# Side-chain swaps in an antibody Fv directed at a TipAS domain protein

A proline in a loop, with glutamates, a glutamine and a lysine on nearby helices, marked the binding site on the target, the TipAS antibiotic-recognition domain-containing protein of Staphylococcus pseudintermedius. All structures and binding effects described here were computed, and none was measured.

Target sequence: MLFLLLKTIEEQALPIAHPTAEQAFLAHQNWLKHMVPNYSTDYHQQLADLYIQDSRFSAYYKQYAGEQAPYILNKLIKHYT

Starting Fv: VH: QVQLQESGPGLVKPSETLSLTCTVSGFSITSGALHWVRQAPGKGLEWLGVIDSSRNTFYNTPFTSRLTISVDTSKNQFSLKLSSVTAADTAVYYCARTSKMPFYHWGQGTLVTVSS VL: EIVLTQSPDFQSVTPKEKVTITCRASQSVGDDLHWYQQKPDQSPKLLIKHTSTLVSGIPSRFSGSGSGTDFTLTINSLEAEDAATYYCQQFLVYPLTFGQGTKLEIK

Binder residues carry the prefix H: (heavy chain) or L: (light chain) and are numbered sequentially along each chain; target residues have no prefix.

In the starting model, CDR-H3 hydrogen-bonded to the backbone of Glu10, Glu11 and Gln12, while CDR-H2 reached Gln12, His18 and Pro19. CDR-L3 lay against Pro15, Ala17 and His18, and aspartates in CDR-L1 paired with Lys75. Each trial applied its swaps to the running best and was judged against it.

## 1. L:Y94Q

The L:Y94Q swap was predicted to weaken binding and was dropped. In CDR-L3, L:Tyr94 had rested against Pro15 and His18, whereas the glutamine variant could not be placed reliably. A flexible amide was probably a poor substitute for a flat aromatic face against those rings.

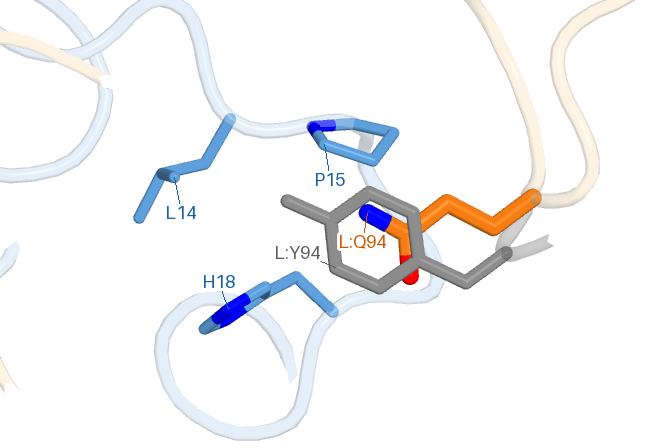
L:Y94Q is shown with Leu14, Pro15 and His18, with the old side chain in gray, the new one in orange and target residues in blue. Each close-up shows one of several predicted models, with close polar atoms joined by dashes; the discussion ignores those that don't recur across predictions.

## 2. H:D52I

Predicted binding weakened with H:D52I, so the starting design stayed. H:Asp52 in CDR-H2 had only grazed Gln12 and His18, and the isoleucine variant gave no dependable pose. Such faint contacts did not explain the loss.

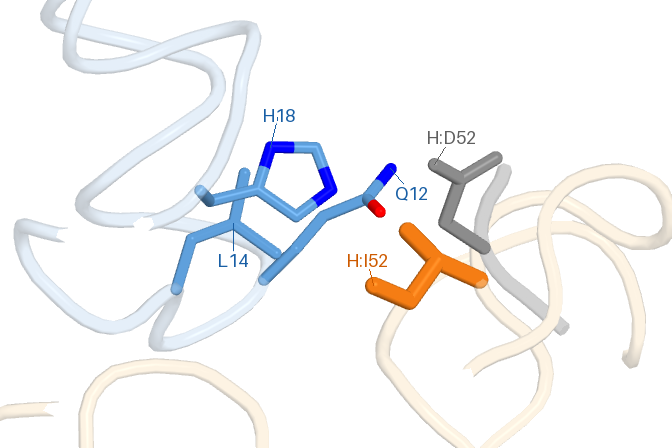
H:D52I is shown with Gln12, Leu14 and His18.

## 3. L:D32F

L:D32F was predicted to weaken binding and was discarded. L:Asp32 in CDR-L1 had formed a salt bridge with Lys75. The variant's position was uncertain, but phenylalanine has no charge to offer a lysine, which may account for the result.

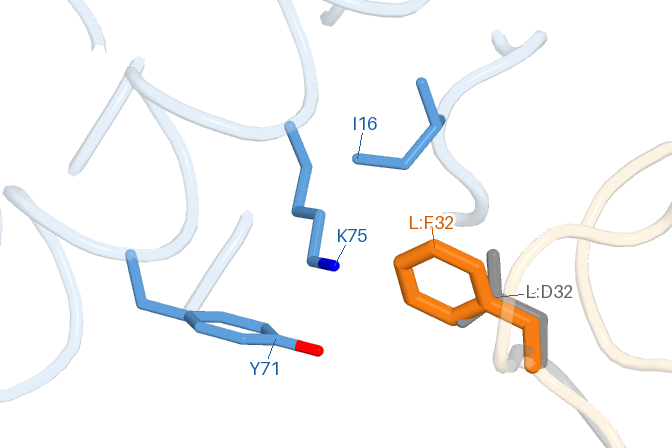
L:D32F appears alongside Ile16, Tyr71 and Lys75.

## 4. H:S53I

With H:S53I, binding was predicted to weaken, and the running best was unchanged. H:Ser53 in CDR-H2 had hydrogen-bonded to Gln12 through both its backbone and its hydroxyl. No trustworthy pose emerged for isoleucine, which removed the hydroxyl and may have crowded this polar contact.

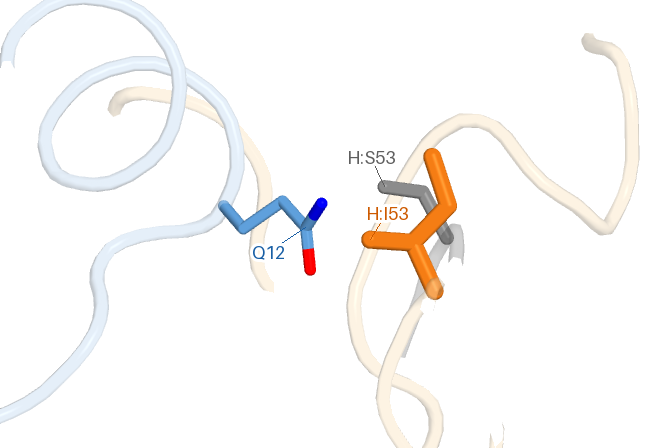
H:S53I is shown beside Gln12.

## 5. H:S99Y

H:S99Y was predicted to strengthen binding and entered the running best. In CDR-H3, H:Ser99 had hydrogen-bonded to the backbone of Glu11; the tyrosine packed against that residue instead. Its broad ring probably buried enough surface to outweigh the lost bond.

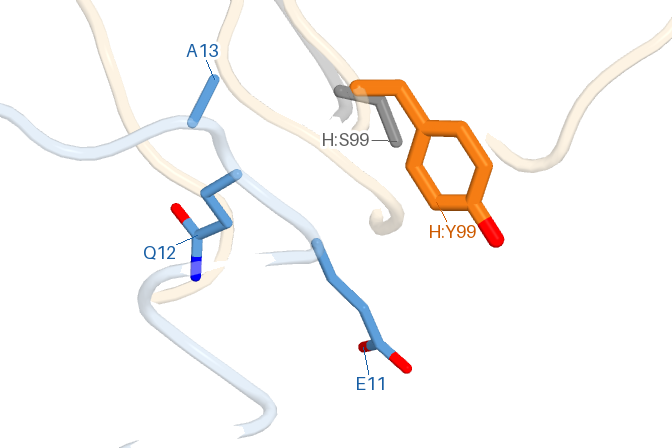
H:S99Y is shown with Glu11, Gln12 and Ala13.

## 6. L:F91Y

L:F91Y strengthened predicted binding and was carried forward with H:S99Y. L:Phe91 in CDR-L3 had lain against Ala13 and Pro15. Tyrosine preserved that packing and added a hydrogen bond to the Ala13 backbone. The gain likely came from giving an exposed loop backbone a polar partner without sacrificing the ring.

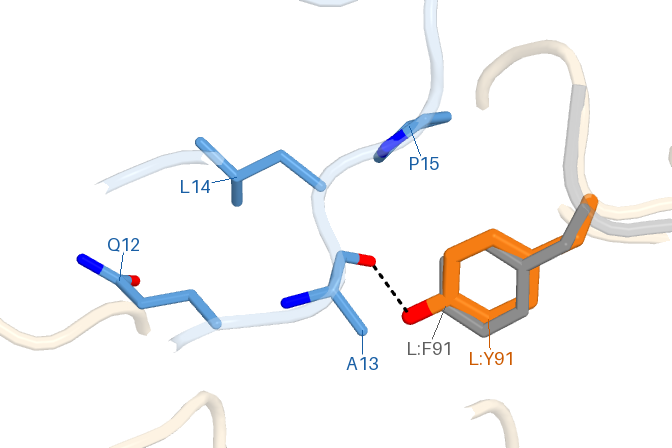
L:F91Y appears with Gln12, Ala13, Leu14 and Pro15.

## 7. H:T98N/L:Y94F

Together, H:T98N/L:Y94F were predicted to weaken binding greatly, and neither was kept. H:Thr98 in CDR-H3 had hydrogen-bonded to the Gln12 backbone, and L:Tyr94 had covered Pro15 and His18. The variant lacked a reliable pose, and this trial alone could not apportion the loss.

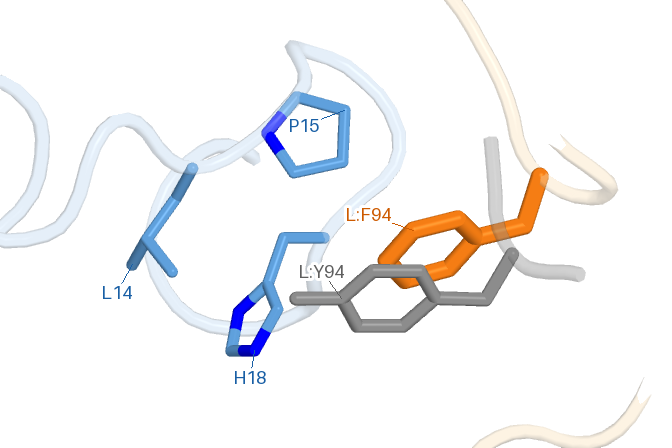
The L:Y94F swap of this pair is shown with Leu14, Pro15 and His18.

## 8. H:T98H/L:L92V

The H:T98H/L:L92V pair was predicted to weaken binding and was set aside. H:His98 packed against Ala13 in place of threonine's bond to the Gln12 backbone. In CDR-L3, L:Val92 kept the main-chain bond to Ala17 and added another to Ile16, but lost leucine's contact with His79, plausibly because valine is shorter.

Elsewhere, H:Gly32 bonded to the Glu11 backbone, H:Ser54 replaced H:Ser53 as the partner of Gln12, and H:Phe58 left His18. Neither swap could be blamed individually.

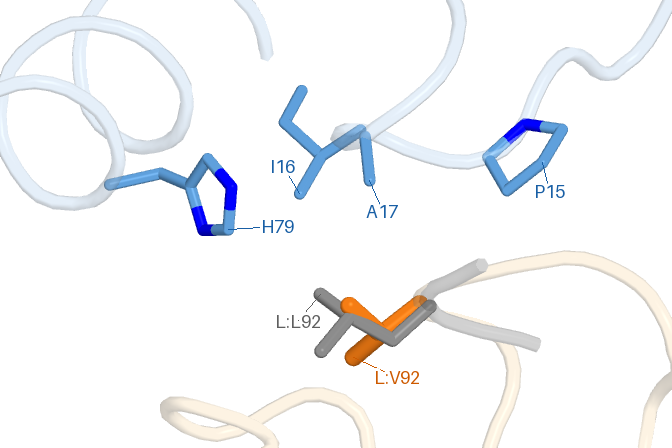
The L:L92V swap is shown with Pro15, Ile16, Ala17 and His79.

## 9. L:Y94F

On its own, L:Y94F was predicted to weaken binding, so tyrosine stayed. Phenylalanine met Pro15 and His18 just as tyrosine had, leaving the value of the hydroxyl unexplained by the contacts. The loss was smaller than in trial 7, suggesting that H:T98N had contributed there.

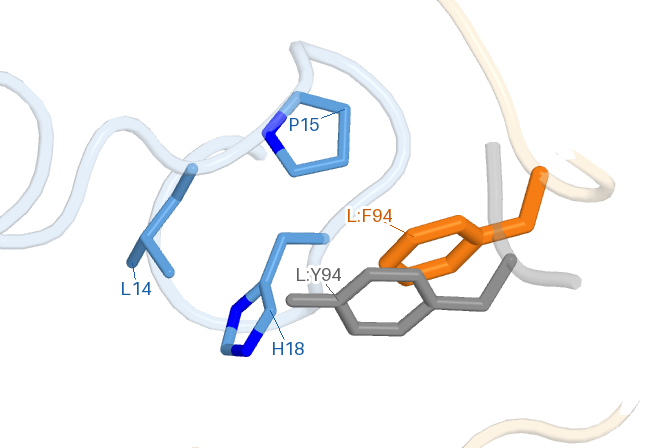
L:Y94F appears with Leu14, Pro15 and His18.

## 10. H:T98Y/L:D32I

Predicted binding weakened sharply with H:T98Y/L:D32I, which was discarded. The swaps removed the threonine bonded to the Gln12 backbone and an aspartate paired with Lys75, and the variant could not be positioned with confidence. Added bulk in CDR-H3, lost charge in CDR-L1, or both could have been responsible.

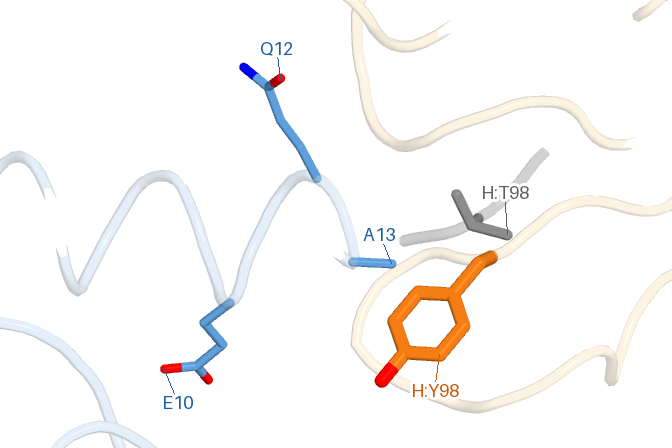
The H:T98Y swap is shown with Glu10, Gln12 and Ala13.

## 11. H:D52Q/L:V93M

H:D52Q/L:V93M was predicted to strengthen binding greatly, and both swaps joined the running best. Where H:Asp52 had merely brushed Gln12 and His18, the longer, neutral glutamine packed against Leu14. In CDR-L3, L:Met93 lay against Ala17, as valine had.

H:Lys100 gained a salt bridge with Glu10, and H:Gly32 a main-chain bond with Glu11. H:Ser54 took over Gln12 from H:Ser53, and H:Phe58 left His18. Much of this rearrangement had also accompanied the loss in trial 8, so the Leu14 packing and the salt bridge were likelier sources of the gain. Neither swap was tested alone.

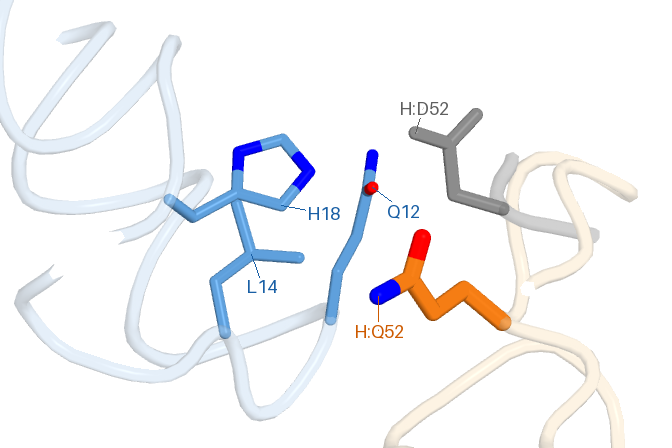
The H:D52Q swap is shown with Gln12, Leu14 and His18.

## 12. H:T98I/H:K100Y

A large weakening of binding was predicted for H:T98I/H:K100Y, and it was dropped. By now H:Thr98 only skimmed Ala13, whereas H:Lys100, also in CDR-H3, lay against Glu10 and Gln68 and paired with the glutamate's charge. Losing that salt bridge was a plausible cause, although the variant had no dependable pose and the swaps were not separated.

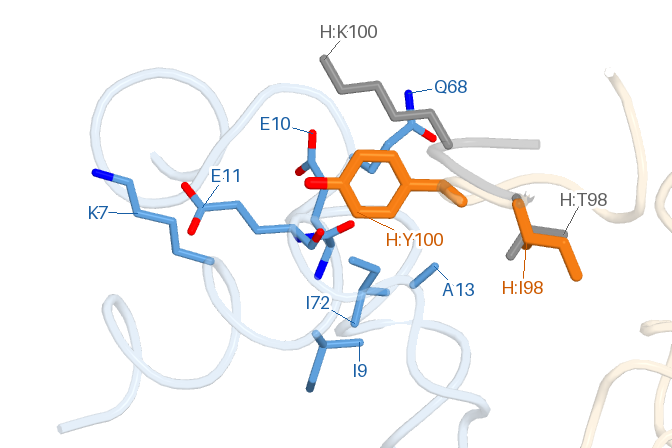
H:T98I/H:K100Y is laid onto the earlier design's pose, with target residues including Glu10, Glu11, Ala13 and Gln68.

## 13. H:T98V/H:K100H

H:T98V/H:K100H left predicted binding essentially unchanged and was not adopted. H:Val98 packed against Ala13, which threonine had hardly reached. H:His100 stayed against Glu10 and Gln68, with a hydrogen bond to Glu10 replacing the salt bridge. H:Ser53 gained a bond to the Glu11 backbone, while H:Tyr99 lost its packing there. These gains and losses appeared to cancel.

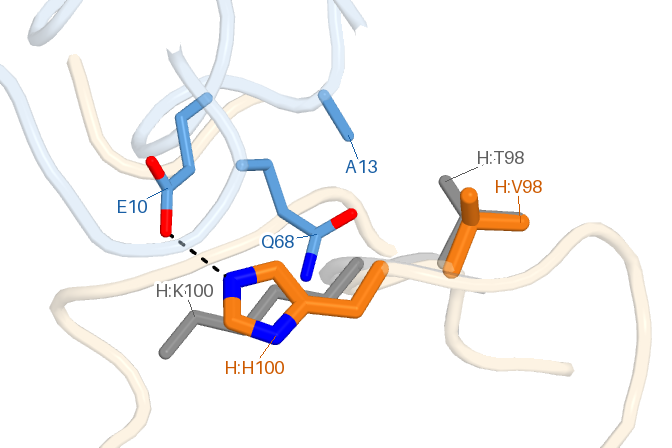
H:T98V/H:K100H is shown with Glu10, Ala13 and Gln68.

## 14. H:G32H

The H:G32H swap was predicted to weaken binding severely, so glycine was retained. H:Gly32 in CDR-H1 had made a main-chain bond with Glu11, but histidine only grazed Gln12. H:Gln52 left Leu14, Gln12 reverted from H:Ser54 to H:Ser53, and H:Lys100 lost Gln68 while gaining a main-chain bond with Glu10. The bulky side chain probably prevented the close approach that glycine allowed.

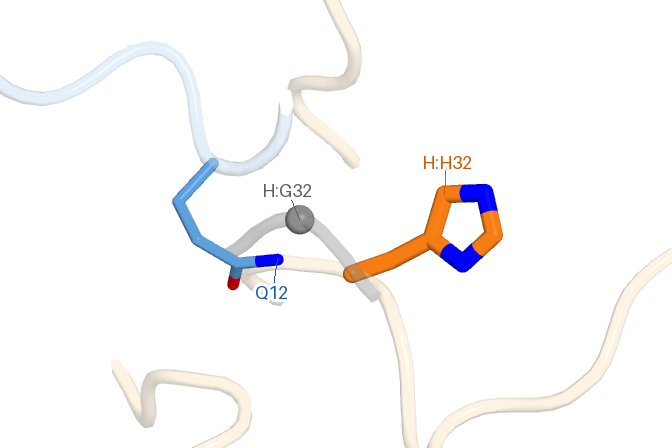
H:G32H is shown beside Gln12, with the old binder laid onto the new pose.

## 15. L:D32F

Repeated on the current running best, L:D32F was predicted to weaken binding greatly and was again discarded. It removed the salt bridge between L:Asp32 and Lys75 and gave no reliable pose. The agreement with trial 3 suggested that a small acidic residue suited this position better than a large hydrophobic one.

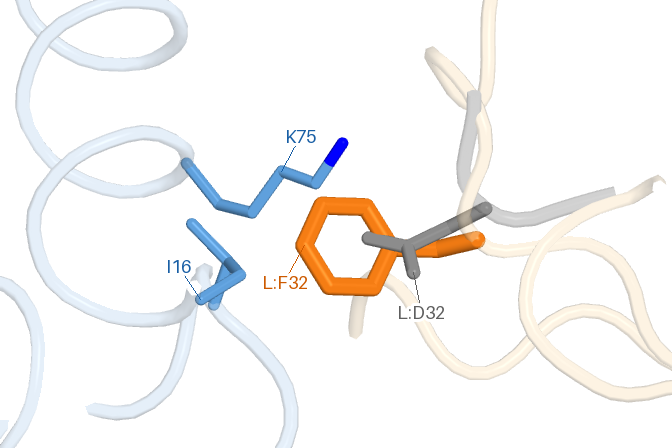
L:D32F appears with Ile16 and Lys75.

## 16. L:Y94R

With L:Y94R, binding was predicted to be much weaker, and the running best stood. L:Tyr94 had been resting on Pro15, and the arginine variant's placement was uncertain. A long, charged side chain seemed ill suited to the nonpolar proline ring, and arginine joined glutamine and phenylalanine in falling short of tyrosine.

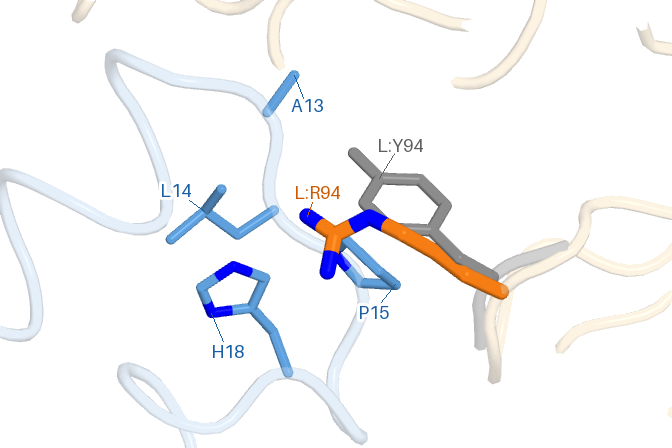
L:Y94R is laid onto the earlier design's pose, with Ala13, Leu14, Pro15 and His18.

## 17. L:G30D

L:G30D was predicted to strengthen binding and was carried forward. L:Gly30 in CDR-L1 had made no consistent contact with the target, whereas aspartate hydrogen-bonded to His79 and packed against it. A carboxylate can accept a hydrogen bond from an imidazole ring, and this extension of the interface likely produced the gain.

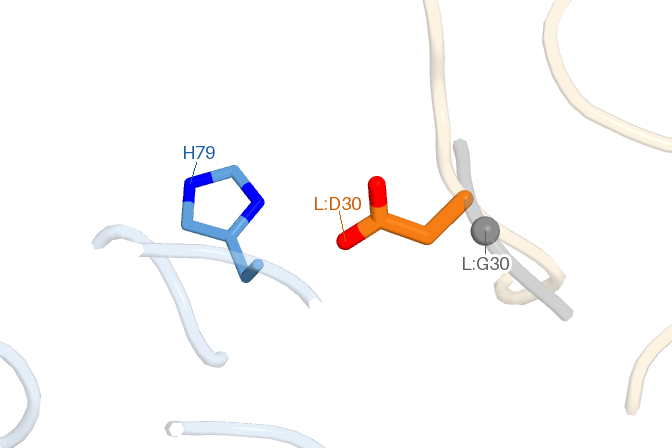
L:G30D is shown beside His79.

## 18. L:Y91Q

Predicted binding weakened greatly with L:Y91Q, so tyrosine remained. Glutamine preserved the hydrogen bond to the Ala13 backbone but packed against Ala13 instead of Pro15. H:Gln52 left Leu14 for a hydrogen bond with His18, H:Gly32 lost Glu11, and Gln12 passed from H:Ser54 to H:Ser53. Together with trial 6, this suggested that the position needed both the ring and the hydrogen bond.

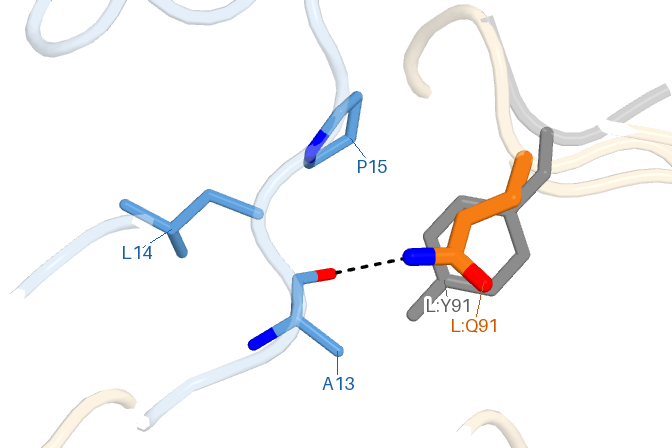
L:Y91Q is shown with Ala13, Leu14 and Pro15.

## The final design and what the target favored

The best design overall came from trial 17 and carried H:D52Q/H:S99Y/L:G30D/L:F91Y/L:V93M. It was predicted to bind far more strongly than the starting Fv, and its interface was modelled with confidence.

Final Fv: VH: QVQLQESGPGLVKPSETLSLTCTVSGFSITSGALHWVRQAPGKGLEWLGVIQSSRNTFYNTPFTSRLTISVDTSKNQFSLKLSSVTAADTAVYYCARTYKMPFYHWGQGTLVTVSS VL: EIVLTQSPDFQSVTPKEKVTITCRASQSVDDDLHWYQQKPDQSPKLLIKHTSTLVSGIPSRFSGSGSGTDFTLTINSLEAEDAATYYCQQYLMYPLTFGQGTKLEIK

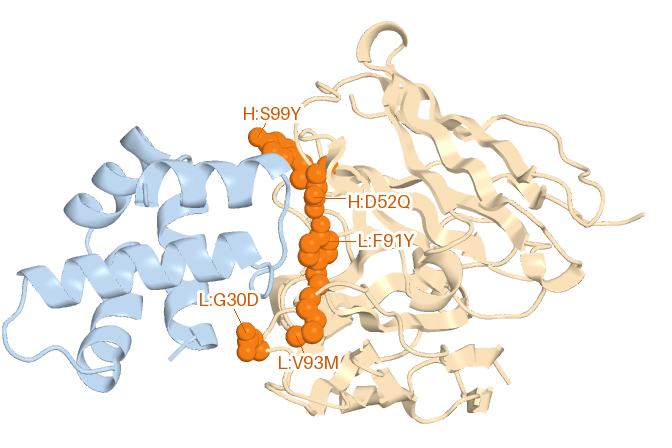
The whole final complex is shown with the target in pale blue, the binder in pale orange and the side chains that differ from the start as orange spheres.

Around Pro15, the predictions favored tyrosines: L:Tyr91 to cover the proline and bond to the Ala13 backbone, and L:Tyr94 to span Pro15 and His18. Between them, the nonpolar L:Leu92 and L:Met93 met Ile16, Ala17 and His79, supported by main-chain bonds from the leucine. In CDR-L1 they favored acidic side chains, with L:Asp30 at His79 and L:Asp31 at Lys75. L:Asp32 was also best retained, although its salt bridge was not among the final contacts.

On the heavy chain, the favored arrangement had H:Gly32 close to the Glu11 backbone, the aromatic H:Tyr99 against Glu11, and the hydroxyl of H:Ser54 at Gln12. It also placed the neutral H:Gln52 on Leu14, a swap tested only together with L:V93M. Glu10 appeared to need a polar partner, either H:Lys100 or, about equally when accompanied by H:Val98, a histidine.

The predictions argued against bulk at H:Gly32, hydrophobic replacements for L:Asp32, isoleucine at H:52 or H:53, and giving up either CDR-L3 tyrosine. Residues larger than H:Thr98 also warranted caution, though they were tried only in pairs. Overall, the predictions favored adding packing or a hydrogen bond while preserving the rings around Pro15 and the negative charge near Lys75.